The target is a transcriptional regulator of the XRE family from Gammaproteobacteria, possibly a single domain of the full protein. Its binding site lay along a helix near the N-terminus and on an adjoining patch from much later in the chain. The binder was a nanobody, with residues numbered sequentially along each chain rather than by an antibody scheme.

Target sequence: MIRFRLKELIVEKEFREQRKITLLEIAEKTGVNRSSLSKMQNPANRHSTTTQAIDSLCRYFRCQVGDLMVYIDDDQIELFNERDDE

Starting nanobody: EVQLLESGGGLVQPGGSLRLSCAASGRISSRSIMAWFRQAPGKERELVSEILRGGGLIYADSVKGRFTISRDNSKNTLYLQMNSLKPEDTAVYYCNAREVRGGLLEAYWGQGTLVTVSS

Structure prediction before any mutation:
Amino acid sequence: MIRFRLKELIVEKEFREQRKITLLEIAEKTGVNRSSLSKMQNPANRHSTTTQAIDSLCRYFRCQVGDLMVYIDDDQIELFNERDDE
Amino acid sequence: EVQLLESGGGLVQPGGSLRLSCAASGRISSRSIMAWFRQAPGKERELVSEILRGGGLIYADSVKGRFTISRDNSKNTLYLQMNSLKPEDTAVYYCNAREVRGGLLEAYWGQGTLVTVSS
């Protein structure tokens, strides 16, 4: 499955800029609607998105695609689910 | 435990140069974000420069073209080359390293090194 690292990128940018960053701000700056951003934060949604959205998010966060999203093998999901509780 | 030790600060005349170093000890991931911050008397701490996770570089507008950040992974050391120094650059410069573990951001700071730019 594809897991988006949107929450991690937000926290990193908030630290860098010493301010709160909302999904609304991200939506306004990237053109990716807030509903899509919210759905990306939960891997269970298996959210489908466009390369244009990925491009816009990588530009906003100044990161590579691999910083924004990772592939997790389906047979390894149980091994990582306990870590996500934290 | 991660410890950060800055060096290279000192007194320098306007127009001069300094090179700051930050040696990291302990287990620091190559995926950690490393940065320089500074705090002048009576001001809030501000970002000076950062190496982003994707390899991109950020500089504060006030230092663009004068400062260069770099990292030597073989020595586990972060550098800041500061050229054309101005009195406004006078501050305590802090090394910062951070990473996300278990969904939480962990940040580490050095003790800081004083840079004074004065004639």

All structures here were computed, and every effect on binding was judged from a predicted interface, not measured.

The target's helix presented acidic Glu8 and Glu12, hydrophobic Val11 and Phe15, and basic Arg16. Nearby were Arg5, Arg62, Cys63 and Gln64 in loops, and Asp67 in another helical segment. The starting nanobody surrounded Phe15 with framework residues Phe37 and Trp109 and CDR3 residues Asn96, Arg98, Leu105 and Ala107. From CDR2, its Glu50 formed a salt bridge with the target's Arg16, and its Arg53 formed one with Glu12. Each trial made substitutions in the best design so far, initially this nanobody, and was compared with it.

The first trial changed Ile58 to Ala and Leu105 to Met, for a predicted loss. Ile58, in CDR2, had rested against the target's Arg16 and Arg62, while Leu105 lay on Val11 and Phe15. The variant could not be placed reliably on the target. Alanine offers less surface and methionine is more flexible than leucine, so either may have loosened the fit.

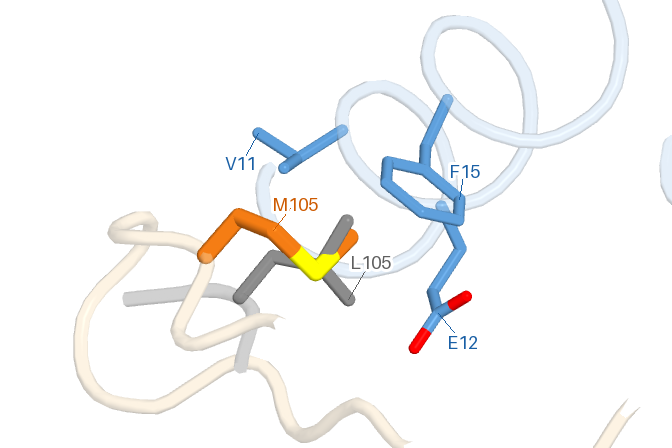
Leu105 to Met near the target's Val11, Glu12 and Phe15, with the old side chain in gray, the new one in orange and target residues in blue. Dashes in these pictures mark polar contacts in a single prediction; a bond that most other predictions lack is treated as absent in the text.

Trial 2, Leu105 to Glu, was predicted to be severely damaging, and it left the binding position uncertain. Glutamate would put a charge where leucine had covered the target's hydrophobic Val11 and Phe15. With the target's Glu8 and Glu12 also close, repulsion probably added to the cost of burying it.

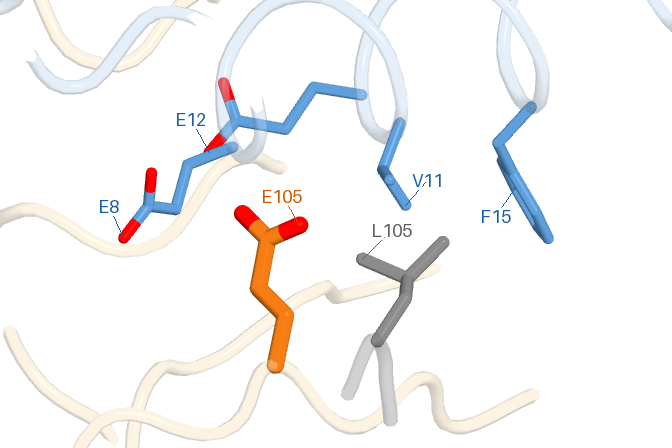
Leu105 to Glu, overlaid on the earlier design's pose, with the target's Glu8, Val11, Glu12 and Phe15.

Val100 to Ile, in trial 3, was predicted to be tolerated. This CDR3 valine had touched the target's Glu8 and Glu12, and the longer isoleucine reached Val11 as well. Elsewhere, the backbone of the nanobody's Gly54 lost its hydrogen bond to the target's Asp67. There seemed to be room for an extra carbon but no net benefit, and valine stayed.

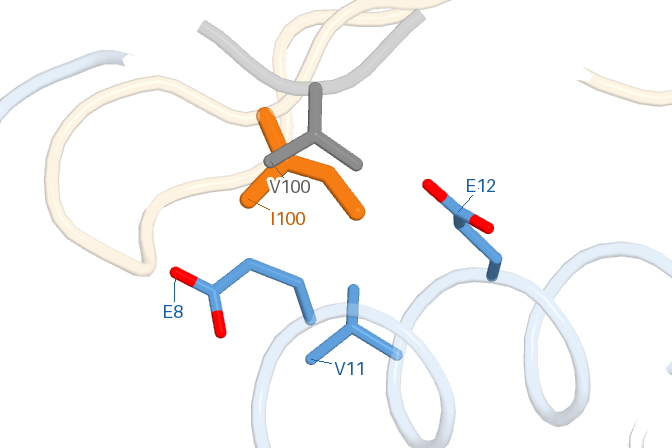
Val100 to Ile beside the target's Glu8, Val11 and Glu12.

Trial 4 combined Gly102 to Asn with Leu105 to Trp and was predicted to diminish binding. Gly102 had made no lasting contact, and the variant yielded no trustworthy arrangement to inspect. Tryptophan may have been too bulky beside the target's Val11 and Phe15, or CDR3 may have needed the flexibility of glycine.

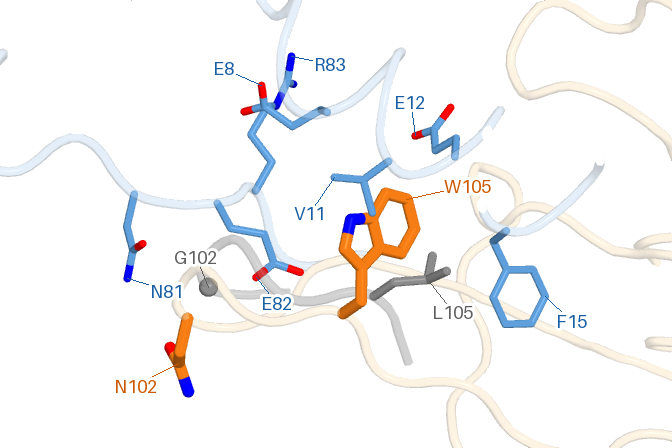
Leu105 to Trp and Gly102 to Asn, with target residues including Val11, Phe15, Asn81 and Arg83.

In trial 5, Gly54 to Arg left predicted binding about the same. Glycine had offered only a backbone hydrogen bond to the target's Asp67. Arginine formed a salt bridge there, lay against Gln64 and Gly66, and hydrogen-bonded to the Gly66 backbone. However, the nanobody shifted, and its Arg53 traded the salt bridge with Glu12 for one with Asp67. The new contacts apparently just offset the old, and the substitution was not kept.

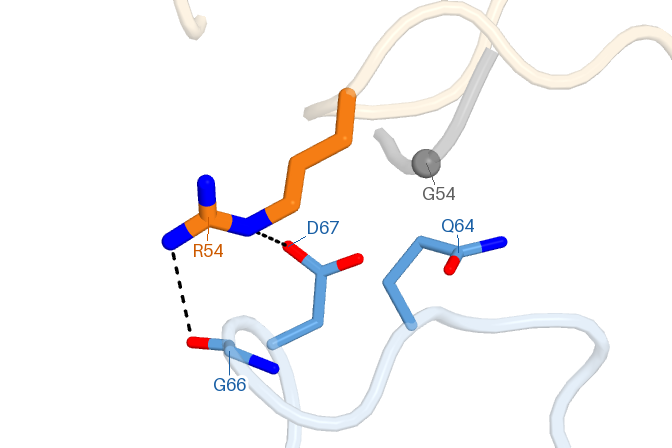
Gly54 to Arg with the target's Gln64, Gly66 and Asp67.

Asn96 to Leu and Leu105 to Phe together, in trial 6, brought a large predicted loss. Both original residues had touched the target's Phe15, and the variant had no dependable placement. Larger hydrophobic groups might seem natural partners for that ring, but they could have crowded an already enclosed space.

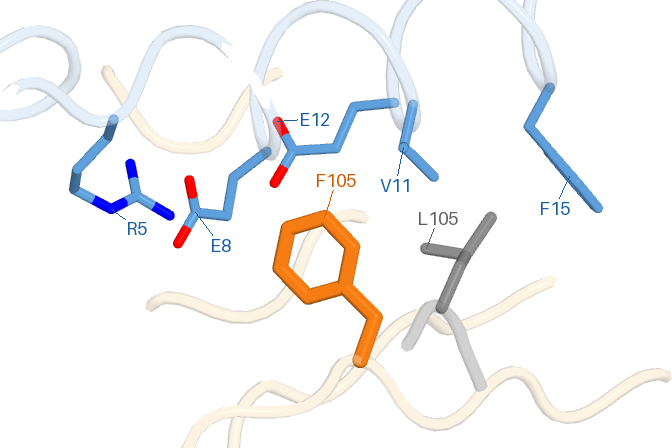
Leu105 to Phe, overlaid on the earlier design's pose, near the target's Val11, Glu12 and Phe15.

Trial 7 made Asn96 to Leu alone, and it was predicted to destabilize the complex greatly. Again no clear binding position emerged, so this substitution could by itself account for the previous result. The compact, polar asparagine may have fitted beside the target's Phe15, or supported the base of CDR3, in a way leucine could not.

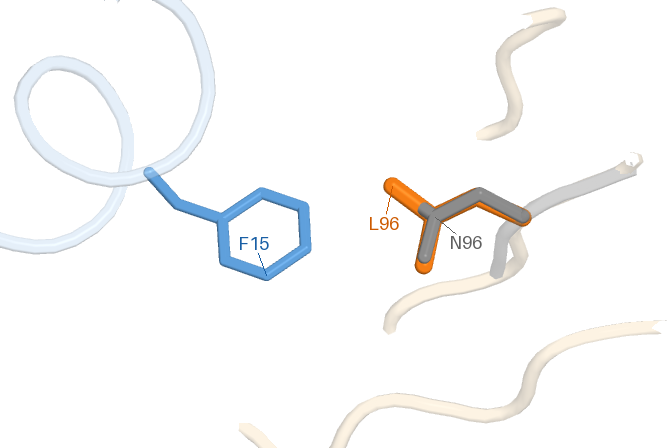
Asn96 to Leu, overlaid on the earlier design's pose, next to the target's Phe15.

Trial 8 reversed a charge with Arg53 to Glu, which was predicted to be damaging. Arginine had bridged to the target's Glu12 and touched Asp67, though it also sat near the positive Arg5. The variant's placement was uncertain, but facing those acidic residues with another acid probably cost more than any attraction to Arg5 returned.

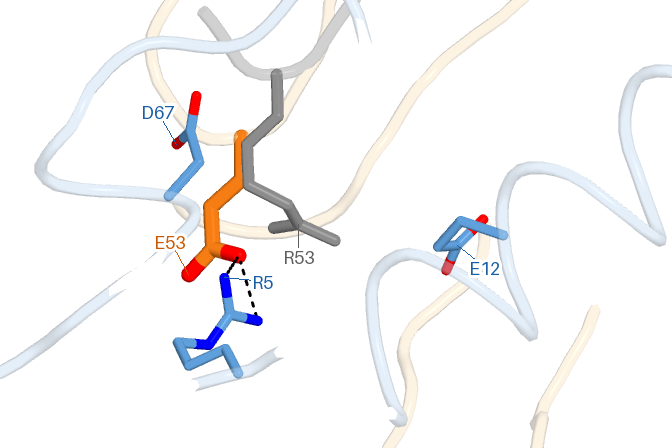
Arg53 to Glu among the target's Arg5, Glu12 and Asp67.

Ile33 to Phe with Arg53 to Tyr gave a predicted loss in trial 9. Both Ile33, in CDR1, and Arg53 had contacted the target's Glu12, and the variant did not dock convincingly. Tyrosine cannot make arginine's salt bridge, and phenylalanine may have added unwelcome bulk, but their effects could not be separated.

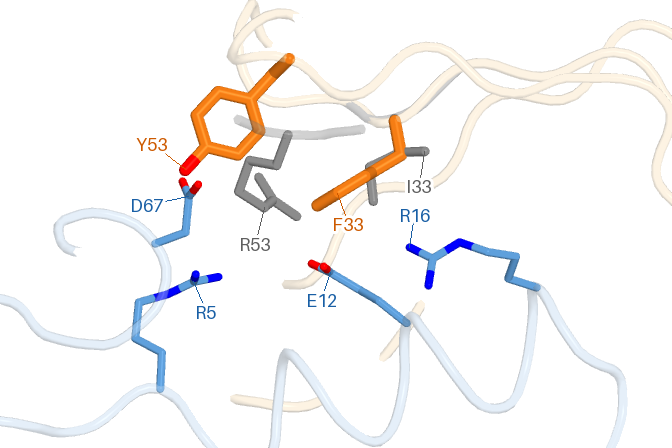
Arg53 to Tyr and Ile33 to Phe, overlaid on the earlier design's pose, with the target's Arg5, Glu12, Arg16 and Asp67.

Trial 10 paired Leu52 to Ile with Asn96 to Arg and was predicted to diminish binding sharply. Leu52, in CDR2, had leaned on the target's Arg62, and Asn96 on Phe15. No reliable model of the new contacts emerged. A long, charged residue at 96 may have disrupted the space around Phe15, although isoleucine's different branching could also have mattered.

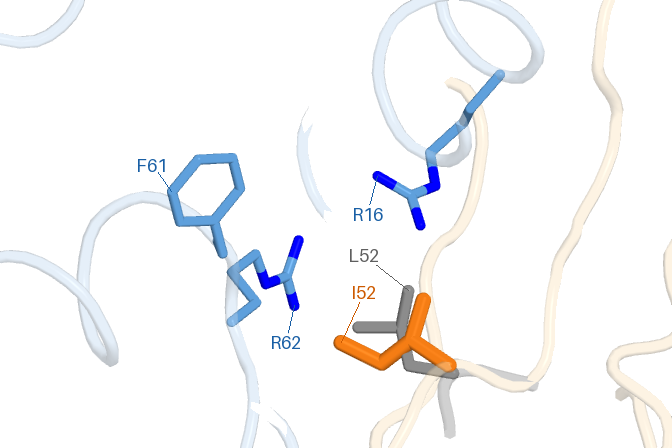
Leu52 to Ile, overlaid on the earlier design's pose, near the target's Arg16, Phe61 and Arg62.

Gly54 to Asp, in trial 11, produced a large predicted gain. In place of glycine's hydrogen bond to the target's Asp67, aspartate formed a salt bridge with Arg62 and nestled against Arg62 and Cys63. The backbones of both Asp54 and its neighbor Arg53 hydrogen-bonded to the backbone of Arg62, and the nanobody's Leu52 now touched Arg16.

There were costs. The nanobody's Leu57 lost its backbone hydrogen bond to Arg62, Leu105 left Val11, Ala107 left Phe15, and Arg31 came near the like-charged Arg5 of the target. Securing the target's loop through both charge and backbone pairing probably outweighed them, something arginine at 54 had not offered. This became the best design so far.

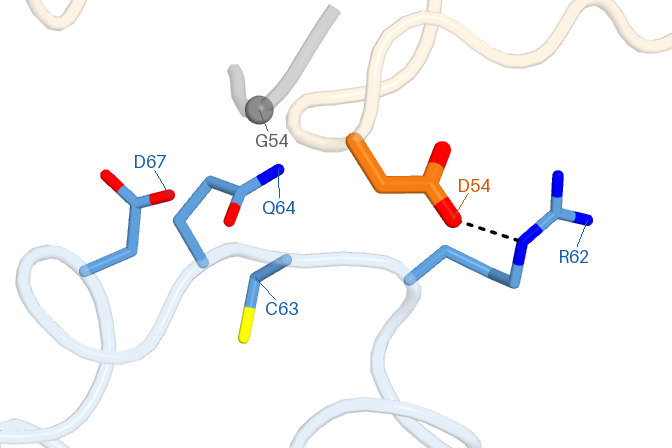
Gly54 to Asp with the target's Arg62, Cys63, Gln64 and Asp67.

Trial 12 added Ile58 to Leu and Arg101 to Ile, and the pair was predicted to boost binding. Position 58 rested on the target's Arg16 before and after, while position 101, in CDR3, had no persistent contact in either form. The contacts did not explain the gain or show which substitution supplied it. Both were carried forward with Asp54.

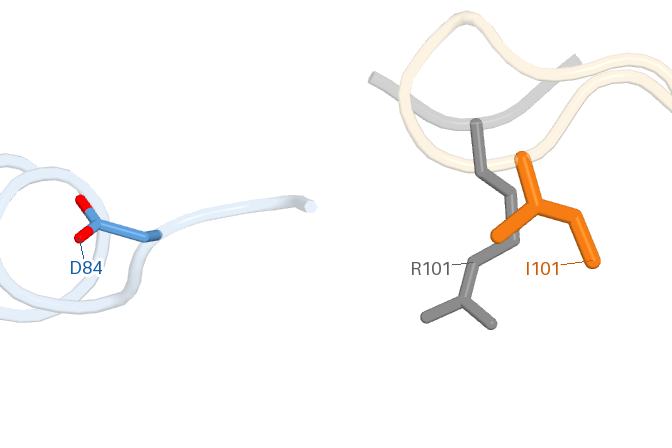
Arg101 to Ile, shown with the target's Asp84.

Trial 13 changed Arg53 to Phe and Asp54 to Gly, which was predicted to be highly damaging. By now Arg53 had salt bridges to both Glu12 and Asp67 of the target. Phenylalanine instead lay against Arg5, Glu8, Leu9 and Asp67, and glycine returned to its backbone hydrogen bond with Asp67. The nanobody shifted, and its Leu52 moved from Arg16 and Arg62 to Cys63 and Asp67. The new packing apparently could not replace the salt bridges and backbone pairing that both positions gave up.

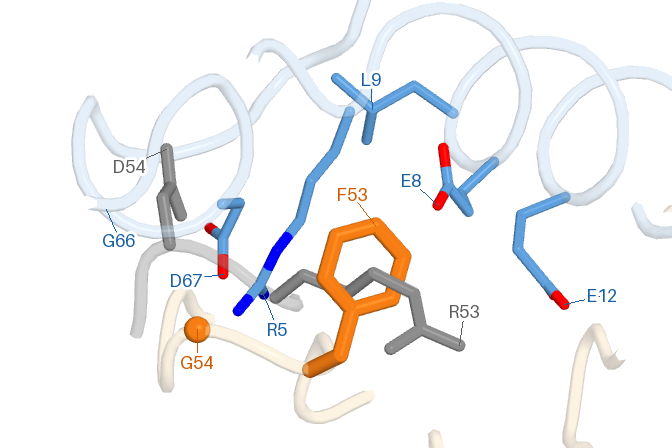
Arg53 to Phe and Asp54 to Gly, with the old binder overlaid on the new pose, near the target's Arg5, Glu8, Leu9, Glu12 and Asp67.

Arg53 to Pro with Gly56 to Arg, in trial 14, led to a steep predicted loss. Proline, which has neither a charge nor a backbone NH, kept no steady hold on the target. Gly56 had only grazed the target's Arg62. In a shifted complex, the new Arg56 formed a salt bridge with Asp67 and the nanobody's Arg98 formed one with Glu12. The same acids thus found new partners, which suggested that the geometry of pairing mattered as well as the charges.

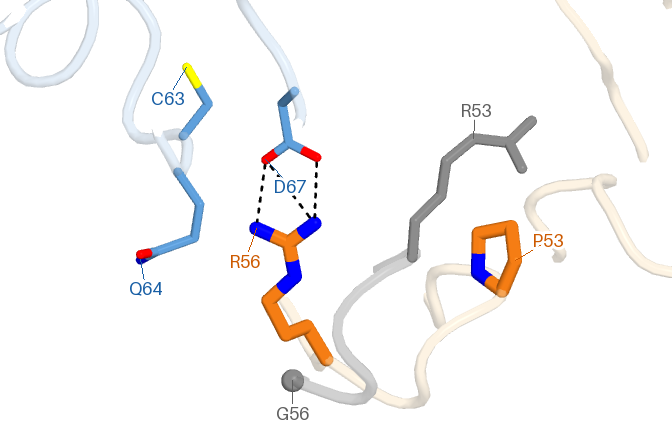
Arg53 to Pro and Gly56 to Arg, with the old binder overlaid on the new pose, near the target's Cys63, Gln64 and Asp67.

Trial 15 introduced Leu58 to Arg and Leu105 to Asn, predicted to destabilize the complex severely. Where Leu58 had packed against the target's Arg16, arginine brought a like charge close, although it also reached Glu17 for a salt bridge. Asn105 lost leucine's contact with Phe15, and as the nanobody moved, its Val100 came away from Glu8 and Val11. Both substitutions removed hydrophobic packing, and either could have driven the loss.

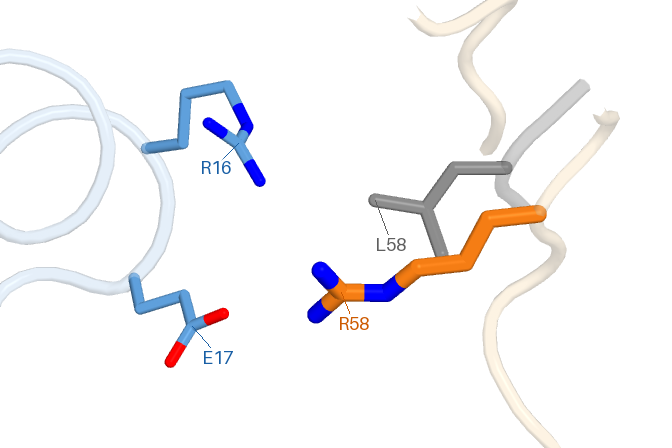
Leu58 to Arg beside the target's Arg16 and Glu17.

Leu52 to Gln and Leu104 to Pro, in trial 16, were predicted to diminish binding greatly. Leu52 had spanned the target's Arg16 and Arg62, whereas glutamine touched only Arg62, adding a hydrogen bond to it. Position 104 had no regular contact either way, but the nanobody's Val100 left Val11 and gained a backbone hydrogen bond to Arg5. Poorer packing at 52 or a CDR3 reshaped by proline could explain the result.

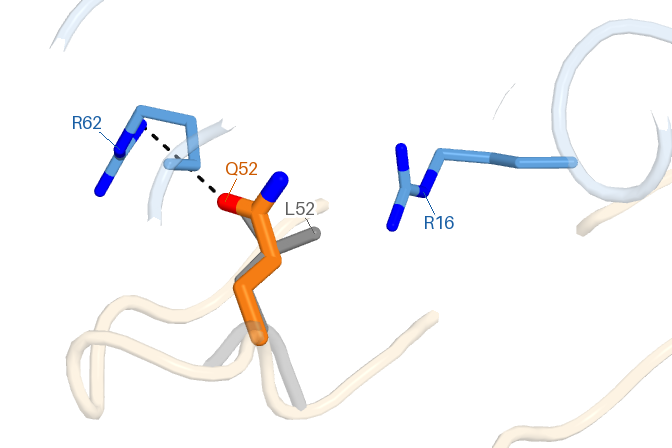
Leu52 to Gln with the target's Arg16 and Arg62.

Trial 17 made Arg53 to Lys and Gly102 to Val, for a predicted loss. Lysine preserved the salt bridge to the target's Glu12 and the backbone bond with Arg62, but it lost the bridge to Asp67 and placed its charge near Arg5. Val102 gained a contact with the target's Arg83. Arginine's broad guanidinium group may be better at spanning neighboring acids, though the loss of glycine could also have contributed.

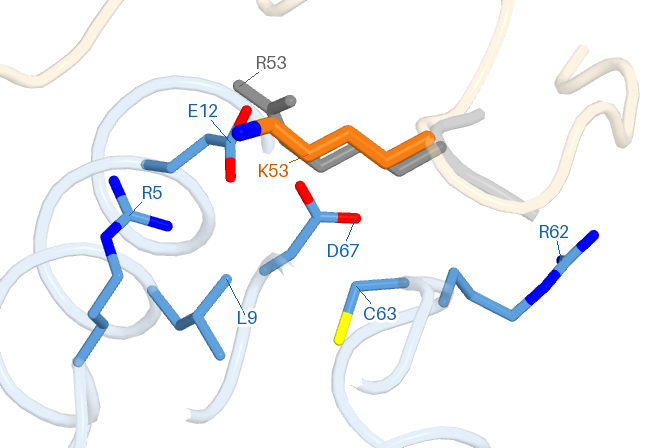
Arg53 to Lys among the target's Arg5, Glu12, Arg62 and Asp67.

The best design overall came from trial 12 and carried Gly54 to Asp, Ile58 to Leu and Arg101 to Ile. It was predicted to bind far better than the start, with moderate confidence in its modelled interface.

Final nanobody: EVQLLESGGGLVQPGGSLRLSCAASGRISSRSIMAWFRQAPGKERELVSEILRDGGLLYADSVKGRFTISRDNSKNTLYLQMNSLKPEDTAVYYCNAREVIGGLLEAYWGQGTLVTVSS

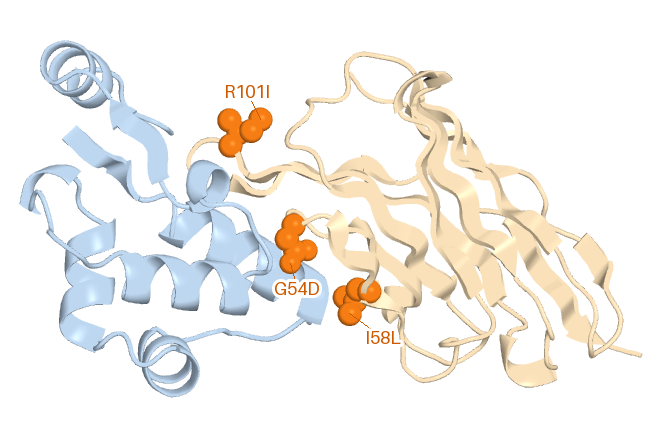
The final complex, with the target in pale blue, the nanobody in pale orange and side chains that differ from the start as orange spheres.

For this target, the predictions favor a CDR2 that matches the site's alternating charges. That means aspartate at 54 for the target's Arg62, arginine at 53 for Glu12 and Asp67, and backbone pairing from both to Arg62. Glu50, never varied, supplies a partner for the target's Arg16. Leucines at 52 and 58 suit the surfaces of the target's arginines, whose long aliphatic stems allow hydrophobic packing.

Along the helix, the predictions favor preserving the enclosure of the target's Phe15, with compact asparagine at 96 and leucine at 105 alongside Phe37, Arg98, Ala107 and Trp109. Valine or isoleucine fits at 100. The clearest things to avoid are leucine at 96 and acids at 53 or 105, each predicted to be damaging alone. Every other replacement at these three positions also came with a predicted loss, though always alongside another substitution. New salt bridges deserve caution when they shift the nanobody and displace existing contacts.